Substitutions in a minibinder designed against a Cd(II)/Pb(II)-responsive regulator

The target was a Cd(II)/Pb(II)-responsive transcriptional regulator, a bacterial protein that links metal sensing to gene expression. The site was a largely helical surface that mixed charged side chains with aromatic ones. The binder was a 73-residue minibinder with three helices.

Target sequence: MKIGEISKSSLVPVETIRYYEKIGLLPKPDRDASGYRAYRNVHLDRLLFIKRCRNLDMAQDEIRELLRLSENPEADCQEVDALLARHLNHVRDRLTELANLEKNLQQLQKACSDAGTVQDCGILGGLSSELDDLHNTRSDHGNHVPGTHGPGKS

Starting binder: SPVLRRFALVFASVARGEGPTNLRELRQFAPFLVEEAELNRPSPEERREFYRLMNPAFDLRARELEERERAAQ

Computed backbone of the complex, before any changes:
């Protein structure tokens, strides 16, 4: 398969596939007789595995470690258990955040249903109060430079 | 431009949370995409459009990840 074909089959963008090759998460494919990258079913299987791990919100370093452990049949199962336990705690924290977000949206929705217009709606007031609370705890003034936040480049 | 459309798909995937899961990964991915785009020798207009599409998606994701890291501390 060429990169466009494996991108279509995996639903992973071409640039993301190239990135996974660069960081060693996807092994480099062989070249065909014409010099093009020849992706095989093992690459597709790896991309689908990475995609499933990403759907579980796993970090690249966690996926790399899981792949390393899966490639060693004598790997200690306690290492796998510890990895999954840490990730499960992160997932539980995100569930709590989403539950809180749901409550906040329900409160804003109620404020809007009590108002007749956007001008009378409490949405802007409620959002402004929560943003002020976040800014106070973060001390972030909201400056934005094109490309990324200031030290956002690696 | 066909090149910009490919990058727009990547930016959409980042905004949906299908890529970087922490700020370190996001910061590593951003310069990689800039380098990939520059290999296509974009016109000044294409370069401006690239950042116009990239910035909102990466800013949205960065805000989400900042909150996750704060909540984990």

Nothing was measured in a lab: the structures were computed, and every effect was judged from the predicted interface.

At the start, the binder's first helix lay against target P13 and E15, and the following loop reached target R54 and D57. Its second helix ran past target R18, Y19 and K22 and also met R54 and A59 to D61. The end of its third helix approached target R94 and E97. Each mutant was made from the best design so far, called the incumbent, and compared with it. Substitutions always refer to binder residues.

The first mutant combined R27A in the second helix with N55G in the third. R27 had no lasting contact with the target, and N55 only grazed target T148. The mutant was expected to be a much weaker binder, and the starting design stayed. It could not be placed reliably on the target. The old contacts did not explain this, although glycine may have loosened the third helix.

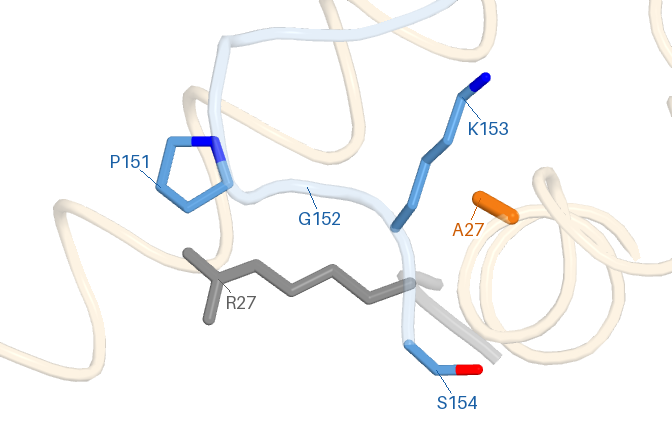
R27A overlaid on the earlier pose near target P151, G152, K153 and S154, with the old side chain in gray, the new one in orange and target residues in blue. Here and below, any dashes link polar atoms that lie close in one sampled model; the text goes by what most predictions agree on, which may be fewer bonds.

Next came S13A in the first helix with R70Y in the third. S13 brushed target P13, while R70 held no steady contact. Much weaker binding was predicted, and the pair was dropped. No dependable pose emerged, and so little contact was at stake that neither substitution offered a clear explanation.

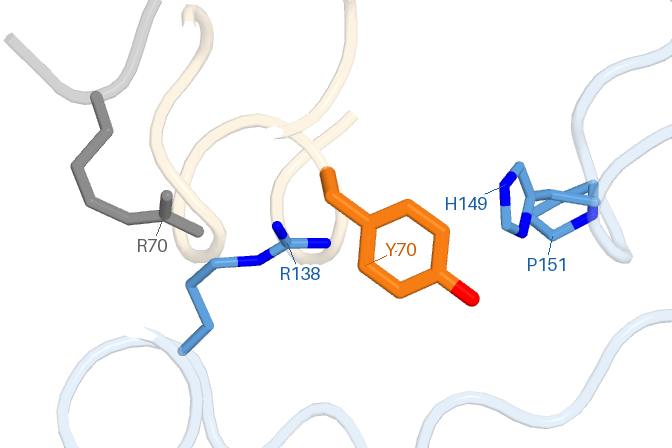
R70Y overlaid on the earlier pose near target R138, H149 and P151.

E25K reversed a charge in the second helix. E25 formed a salt bridge with target R54, rested against A59 and Q60, and hydrogen-bonded to the Q60 backbone. This mutant was expected to be a far weaker binder and was not kept. Its position on the target was uncertain. Lysine probably failed because it brought a positive charge toward R54 and could not accept the backbone hydrogen bond.

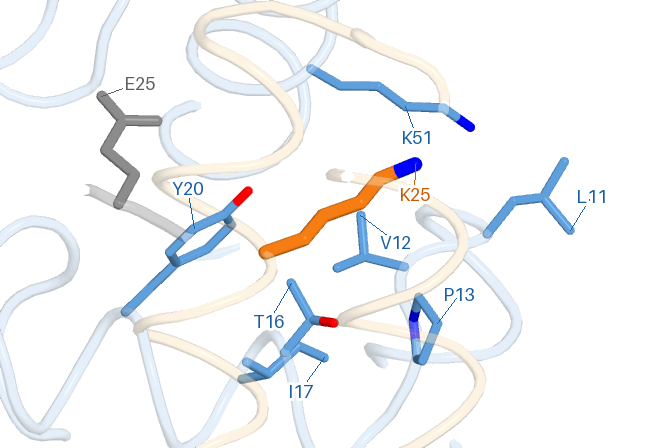
E25K overlaid on the earlier pose, with target L11, V12, P13, T16, I17, Y20 and K51 drawn.

E18M, in the first loop, was paired with R24K in the second helix. E18 made no regular contact, whereas R24 formed a salt bridge with target D61. The prediction was for a much weaker binder, so the incumbent stood. The complex had no trustworthy arrangement. Lysine keeps the charge but has less reach and fewer hydrogen-bond donors than arginine, which may have mattered, though E18M could also have been responsible.

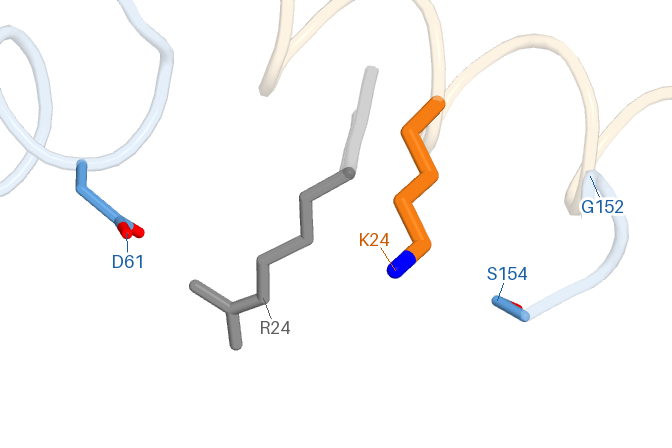
R24K overlaid on the earlier pose near target D61, G152 and S154.

R70D placed an acid near the end of the third helix, where the arginine had no persistent partner on the target. Binding was expected to be far weaker, and the mutant was set aside. It gave no reliable pose. Contacts did not account for the loss, but both mutants that removed R70 had fared badly, suggesting an indirect role in the binder's fold or charge balance.

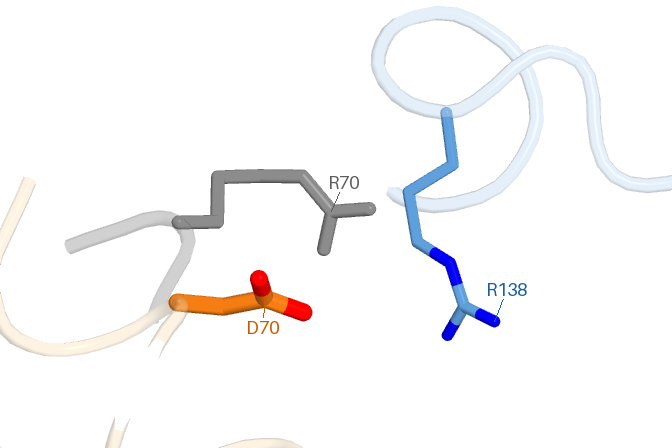
R70D overlaid on the earlier pose near target R138.

E36D shortened a second-helix side chain that formed a salt bridge with target R18. The result was expected to be a much weaker binder and was discarded. The modelled binder found no well-defined seat. With the charge unchanged, the likely causes were aspartate's shorter reach toward R18 and its poorer fit in a helix.

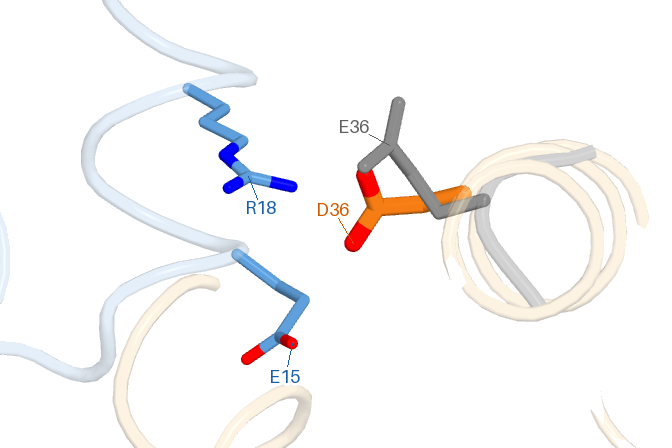
E36D overlaid on the earlier pose near target E15 and R18.

E18Q and E25S were then tried together. Loop residue E18 had no steady partner, while E25 engaged target R54, A59 and Q60. Predicted binding fell sharply, leaving the starting design in place. The pose was again unresolved. Serine lacks glutamate's charge and length, so this agreed with E25K in pointing to the R54 salt bridge, although a part for E18Q could not be excluded.

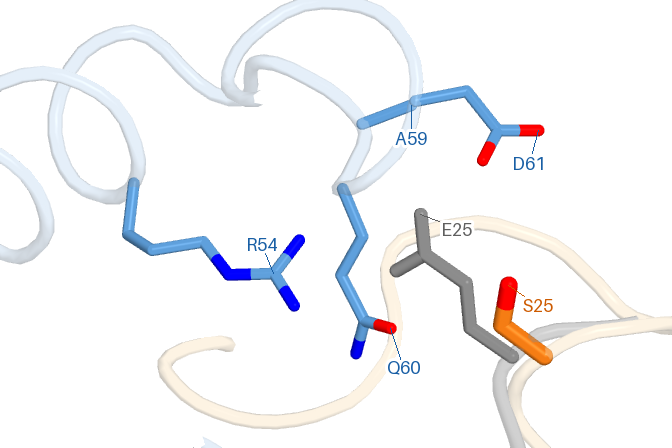
E25S overlaid on the earlier pose near target R54, A59, Q60 and D61.

The next mutant carried Q28E in the second helix and A71L near the end of the third. Q28 lightly touched target Y19 and Q60, and A71 sat against target E97. It was expected to be a stronger binder and became the incumbent. The pose shifted, with E28 still just touching Y19 and Q60 and L71 only skimming E97. These contacts did not explain the gain, and neither substitution could be credited alone.

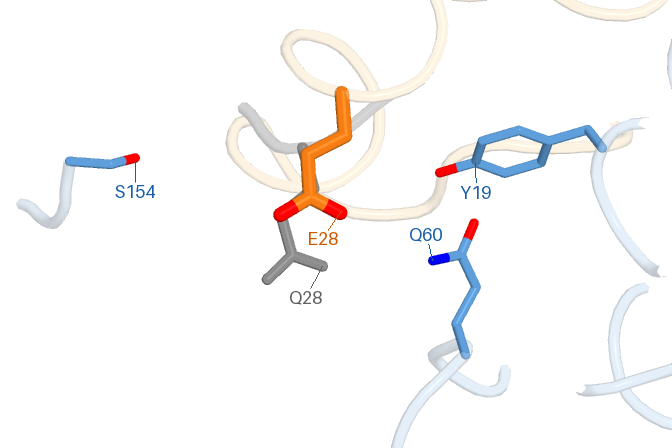
Q28E with target Y19, Q60 and S154.

L9E put a charge on the first helix, replacing a leucine with no stable target contact. Stronger binding was predicted, and E9 was carried forward with E28 and L71. The new glutamate made only a glancing contact with target P13, but the binder moved and its E64 gained a salt bridge with target R94. The benefit was probably indirect, perhaps from a polar side chain suiting an exposed position or from the adjusted pose.

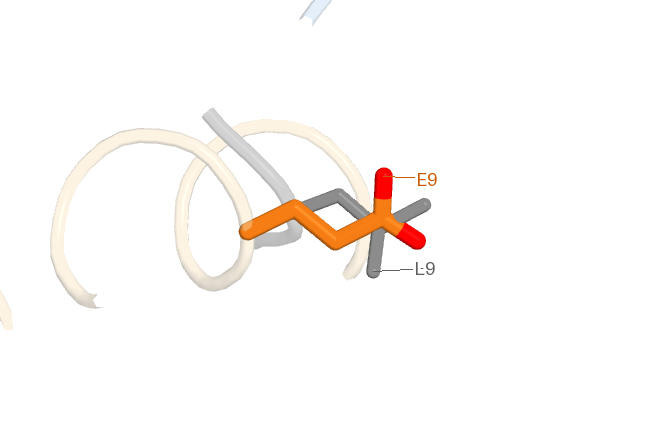
L9E, with no target residue close enough to be drawn.

F7L and F32H replaced phenylalanines in the first and second helices. F7 lay against target E15, and F32 nestled among target R18, Y19 and K22. A far weaker binder was expected, and neither substitution was retained. No credible placement was found. The large nonpolar rings probably covered the tyrosine and the carbon stems of the charged residues better than leucine or histidine could, but their separate shares were unknown.

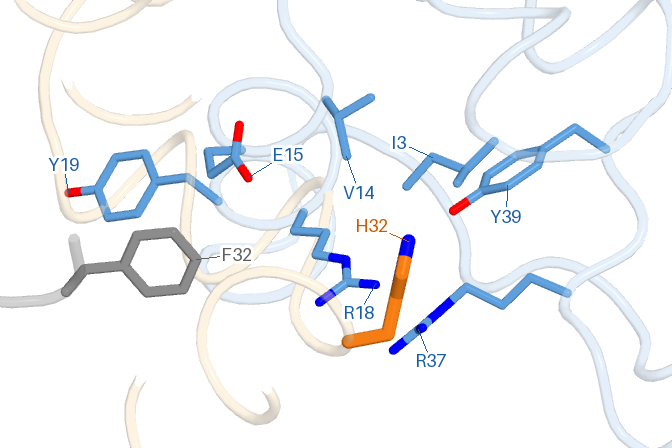
F32H overlaid on the earlier pose, with target I3, V14, E15, R18, Y19, R37 and Y39 drawn.

F7H was combined with P20E in the first loop. F7 leaned on target E15, and P20 made slight contact with target R54. This mutant was expected to bind much more weakly, and the incumbent remained. Its docking was indeterminate. Both mutants lacking F7 had now done poorly, consistent with a need for that ring, but each carried another substitution, and losing proline may have relaxed the loop beside R54.

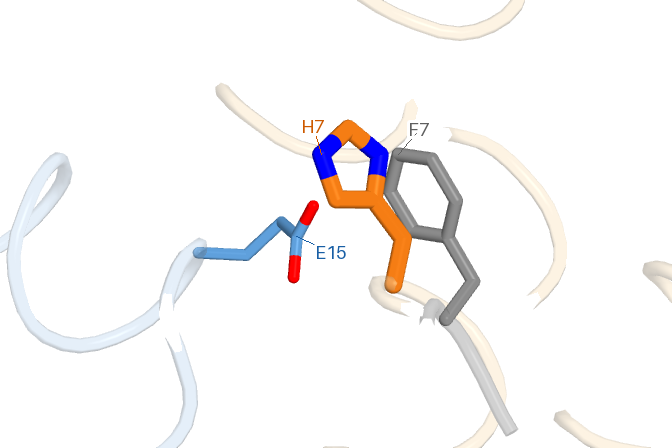
F7H overlaid on the earlier pose near target E15.

S43T added a methyl group in the loop before the third helix, where serine had no sustained target contact. Expected binding was about the same, and the substitution was not adopted. T43 also stayed clear of the target, which probably explained the tolerance. The pose shifted, bringing binder E36 near the like charge of target E15 and breaking the bridge from binder E64 to target R94, without evident cost.

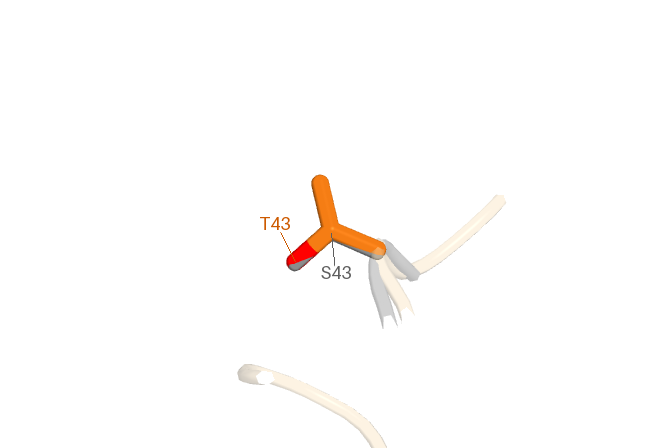
S43T with the old binder overlaid on the new pose and no target residue close enough to be drawn.

R68Y altered a third-helix arginine that formed a salt bridge with target D57 and lay along target R94 despite their like charges. The mutant was expected to be a much weaker binder and was rejected. It adopted no convincing pose. Removing the repulsion was evidently not enough, and arginine's long, flexible, charged side chain probably suited this mixed patch better than a rigid ring.

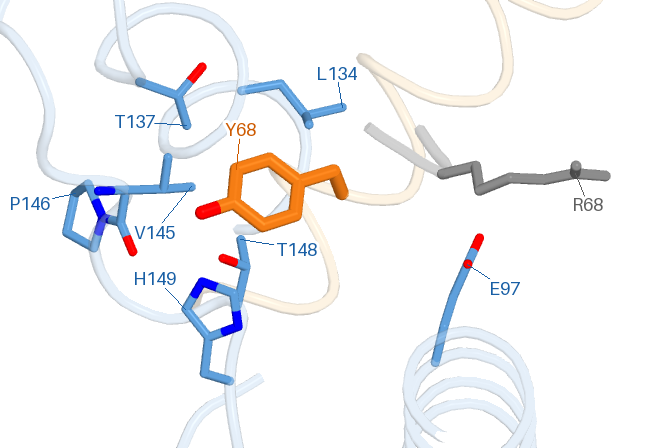
R68Y overlaid on the earlier pose, with target E97, L134, T137, V145, P146, T148 and H149 drawn.

S13R enlarged a first-helix residue that just reached target P13. Weaker binding was expected, so serine stayed. The arginine pressed against P13, and binder E35 regained a salt bridge with target K22 that the starting design had made, while binder E64 lost its bridge to target R94. The added contact did not pay, perhaps because proline offers no partner for a bulky, charged group.

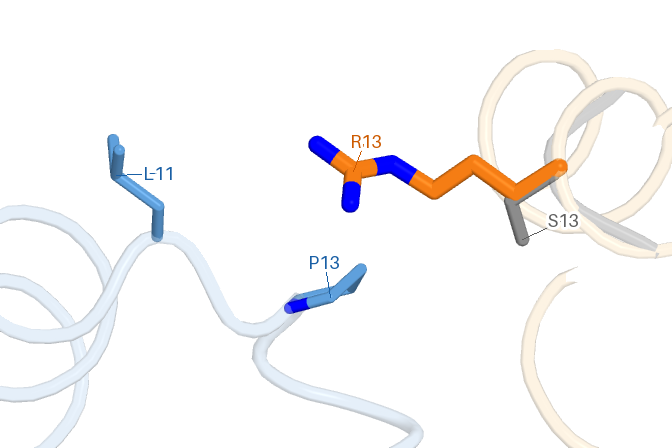
S13R with the old binder overlaid on the new pose, near target L11 and P13.

E67N removed a charge from the third helix at a position with no consistent target contact. The mutant was expected to be neither a stronger nor a weaker binder to any real degree, and the incumbent was kept. N67 likewise found no partner. Binder E35 paired with target K22 and binder E64 parted from target R94, just as with S13R, so that exchange was unlikely to explain the S13R loss by itself.

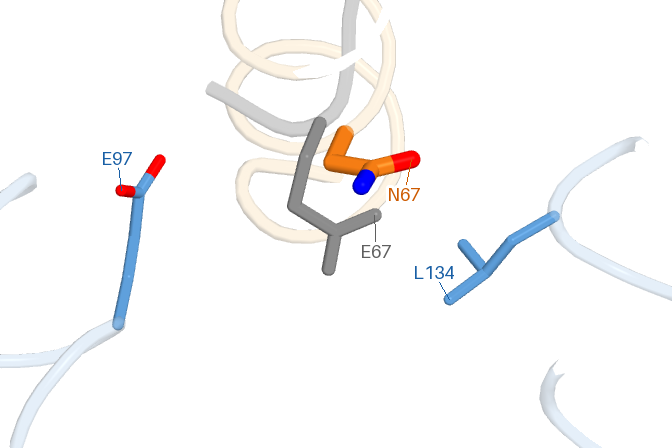
E67N with target E97 and L134.

V10A and L60A trimmed side chains in the first and third helices. V10 rested on target P13 and E15, while L60 had no steady contact. This mutant was expected to be a stronger binder and took over as the incumbent. A10 lightly touched target P13, E15 and T16. In the shifted pose, binder R68 settled against target E97, and binder L71 made a backbone hydrogen bond to target N100. Binder R24 and E64 lost their salt bridges to target D61 and R94, respectively, and binder E36 moved near target E15. Less bulk may have let the helices seat better, but the substitutions were not tested apart.

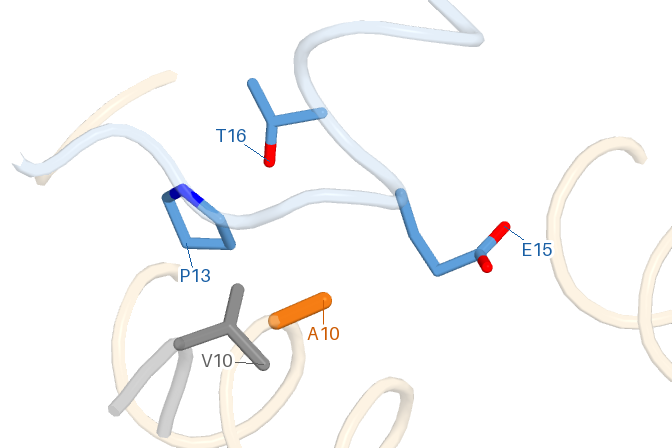
V10A with target P13, E15 and T16.

R24E reversed the charge of a second-helix residue that by now only grazed target D61. A much weaker binder was expected, and the incumbent held. E24 made no lasting contact, and the binder took a different pose. Repulsion from D61 was a plausible cause, even though the salt bridge itself had proved dispensable. The earlier R24K mutant had kept the charge and also done badly, so either arginine itself mattered or E18M had caused that loss.

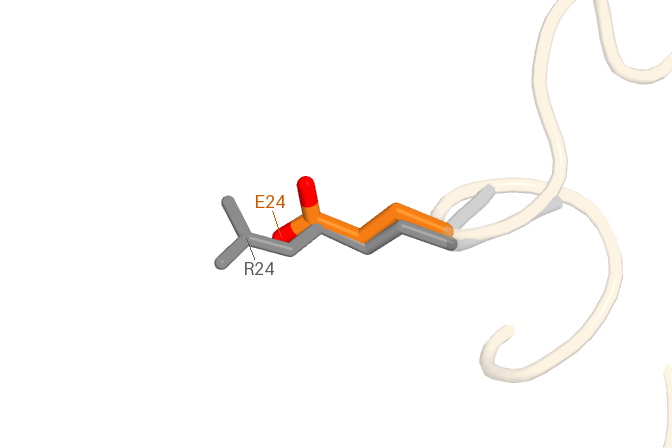
R24E with the old binder overlaid on the new pose and no target residue close enough to be drawn.

The best design overall carried L9E, V10A, Q28E, L60A and A71L. It was expected to be a much stronger binder than the start, and its interface was predicted with confidence.

Final binder: SPVLRRFAEAFASVARGEGPTNLRELREFAPFLVEEAELNRPSPEERREFYRLMNPAFDARARELEERERLAQ

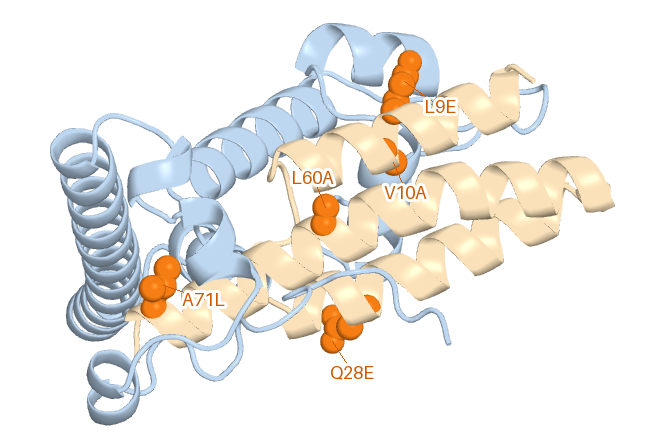
The final complex, with the target in pale blue, the binder in pale orange and side chains that differ from the start as orange spheres.

Taken together, the predictions favored full-length acids facing the target's arginines: binder E25 at target R54 and the Q60 backbone, and binder E36 at target R18. They favored a long, basic side chain at binder 68, which ended up against target R94 and E97. Nonpolar cover came from binder F7 and L33 on target E15, F29 on T16 and Y19, and F32 on R18, Y19 and K22, though F7 and F32 were only changed in pairs with other positions and F29 and L33 never were changed. Binder R6 paired with target E15, and the G19 backbone and T21 met target R54, all likewise untested.

Beside target P13, the predictions preferred glutamate at binder 9 and serine over arginine at 13, and accepted alanine at 10. Binder L71 and A72 extended the final interface to target D93, E97 and N100, while positions 43 and 67 tolerated modest changes. The predictions disfavored a positive charge facing target R54, a negative one near target D61, a shortened acid at binder 36, tyrosine at 68 and bulk at 13. They also argued against assuming that a residue without contacts is free to change, as R70D showed.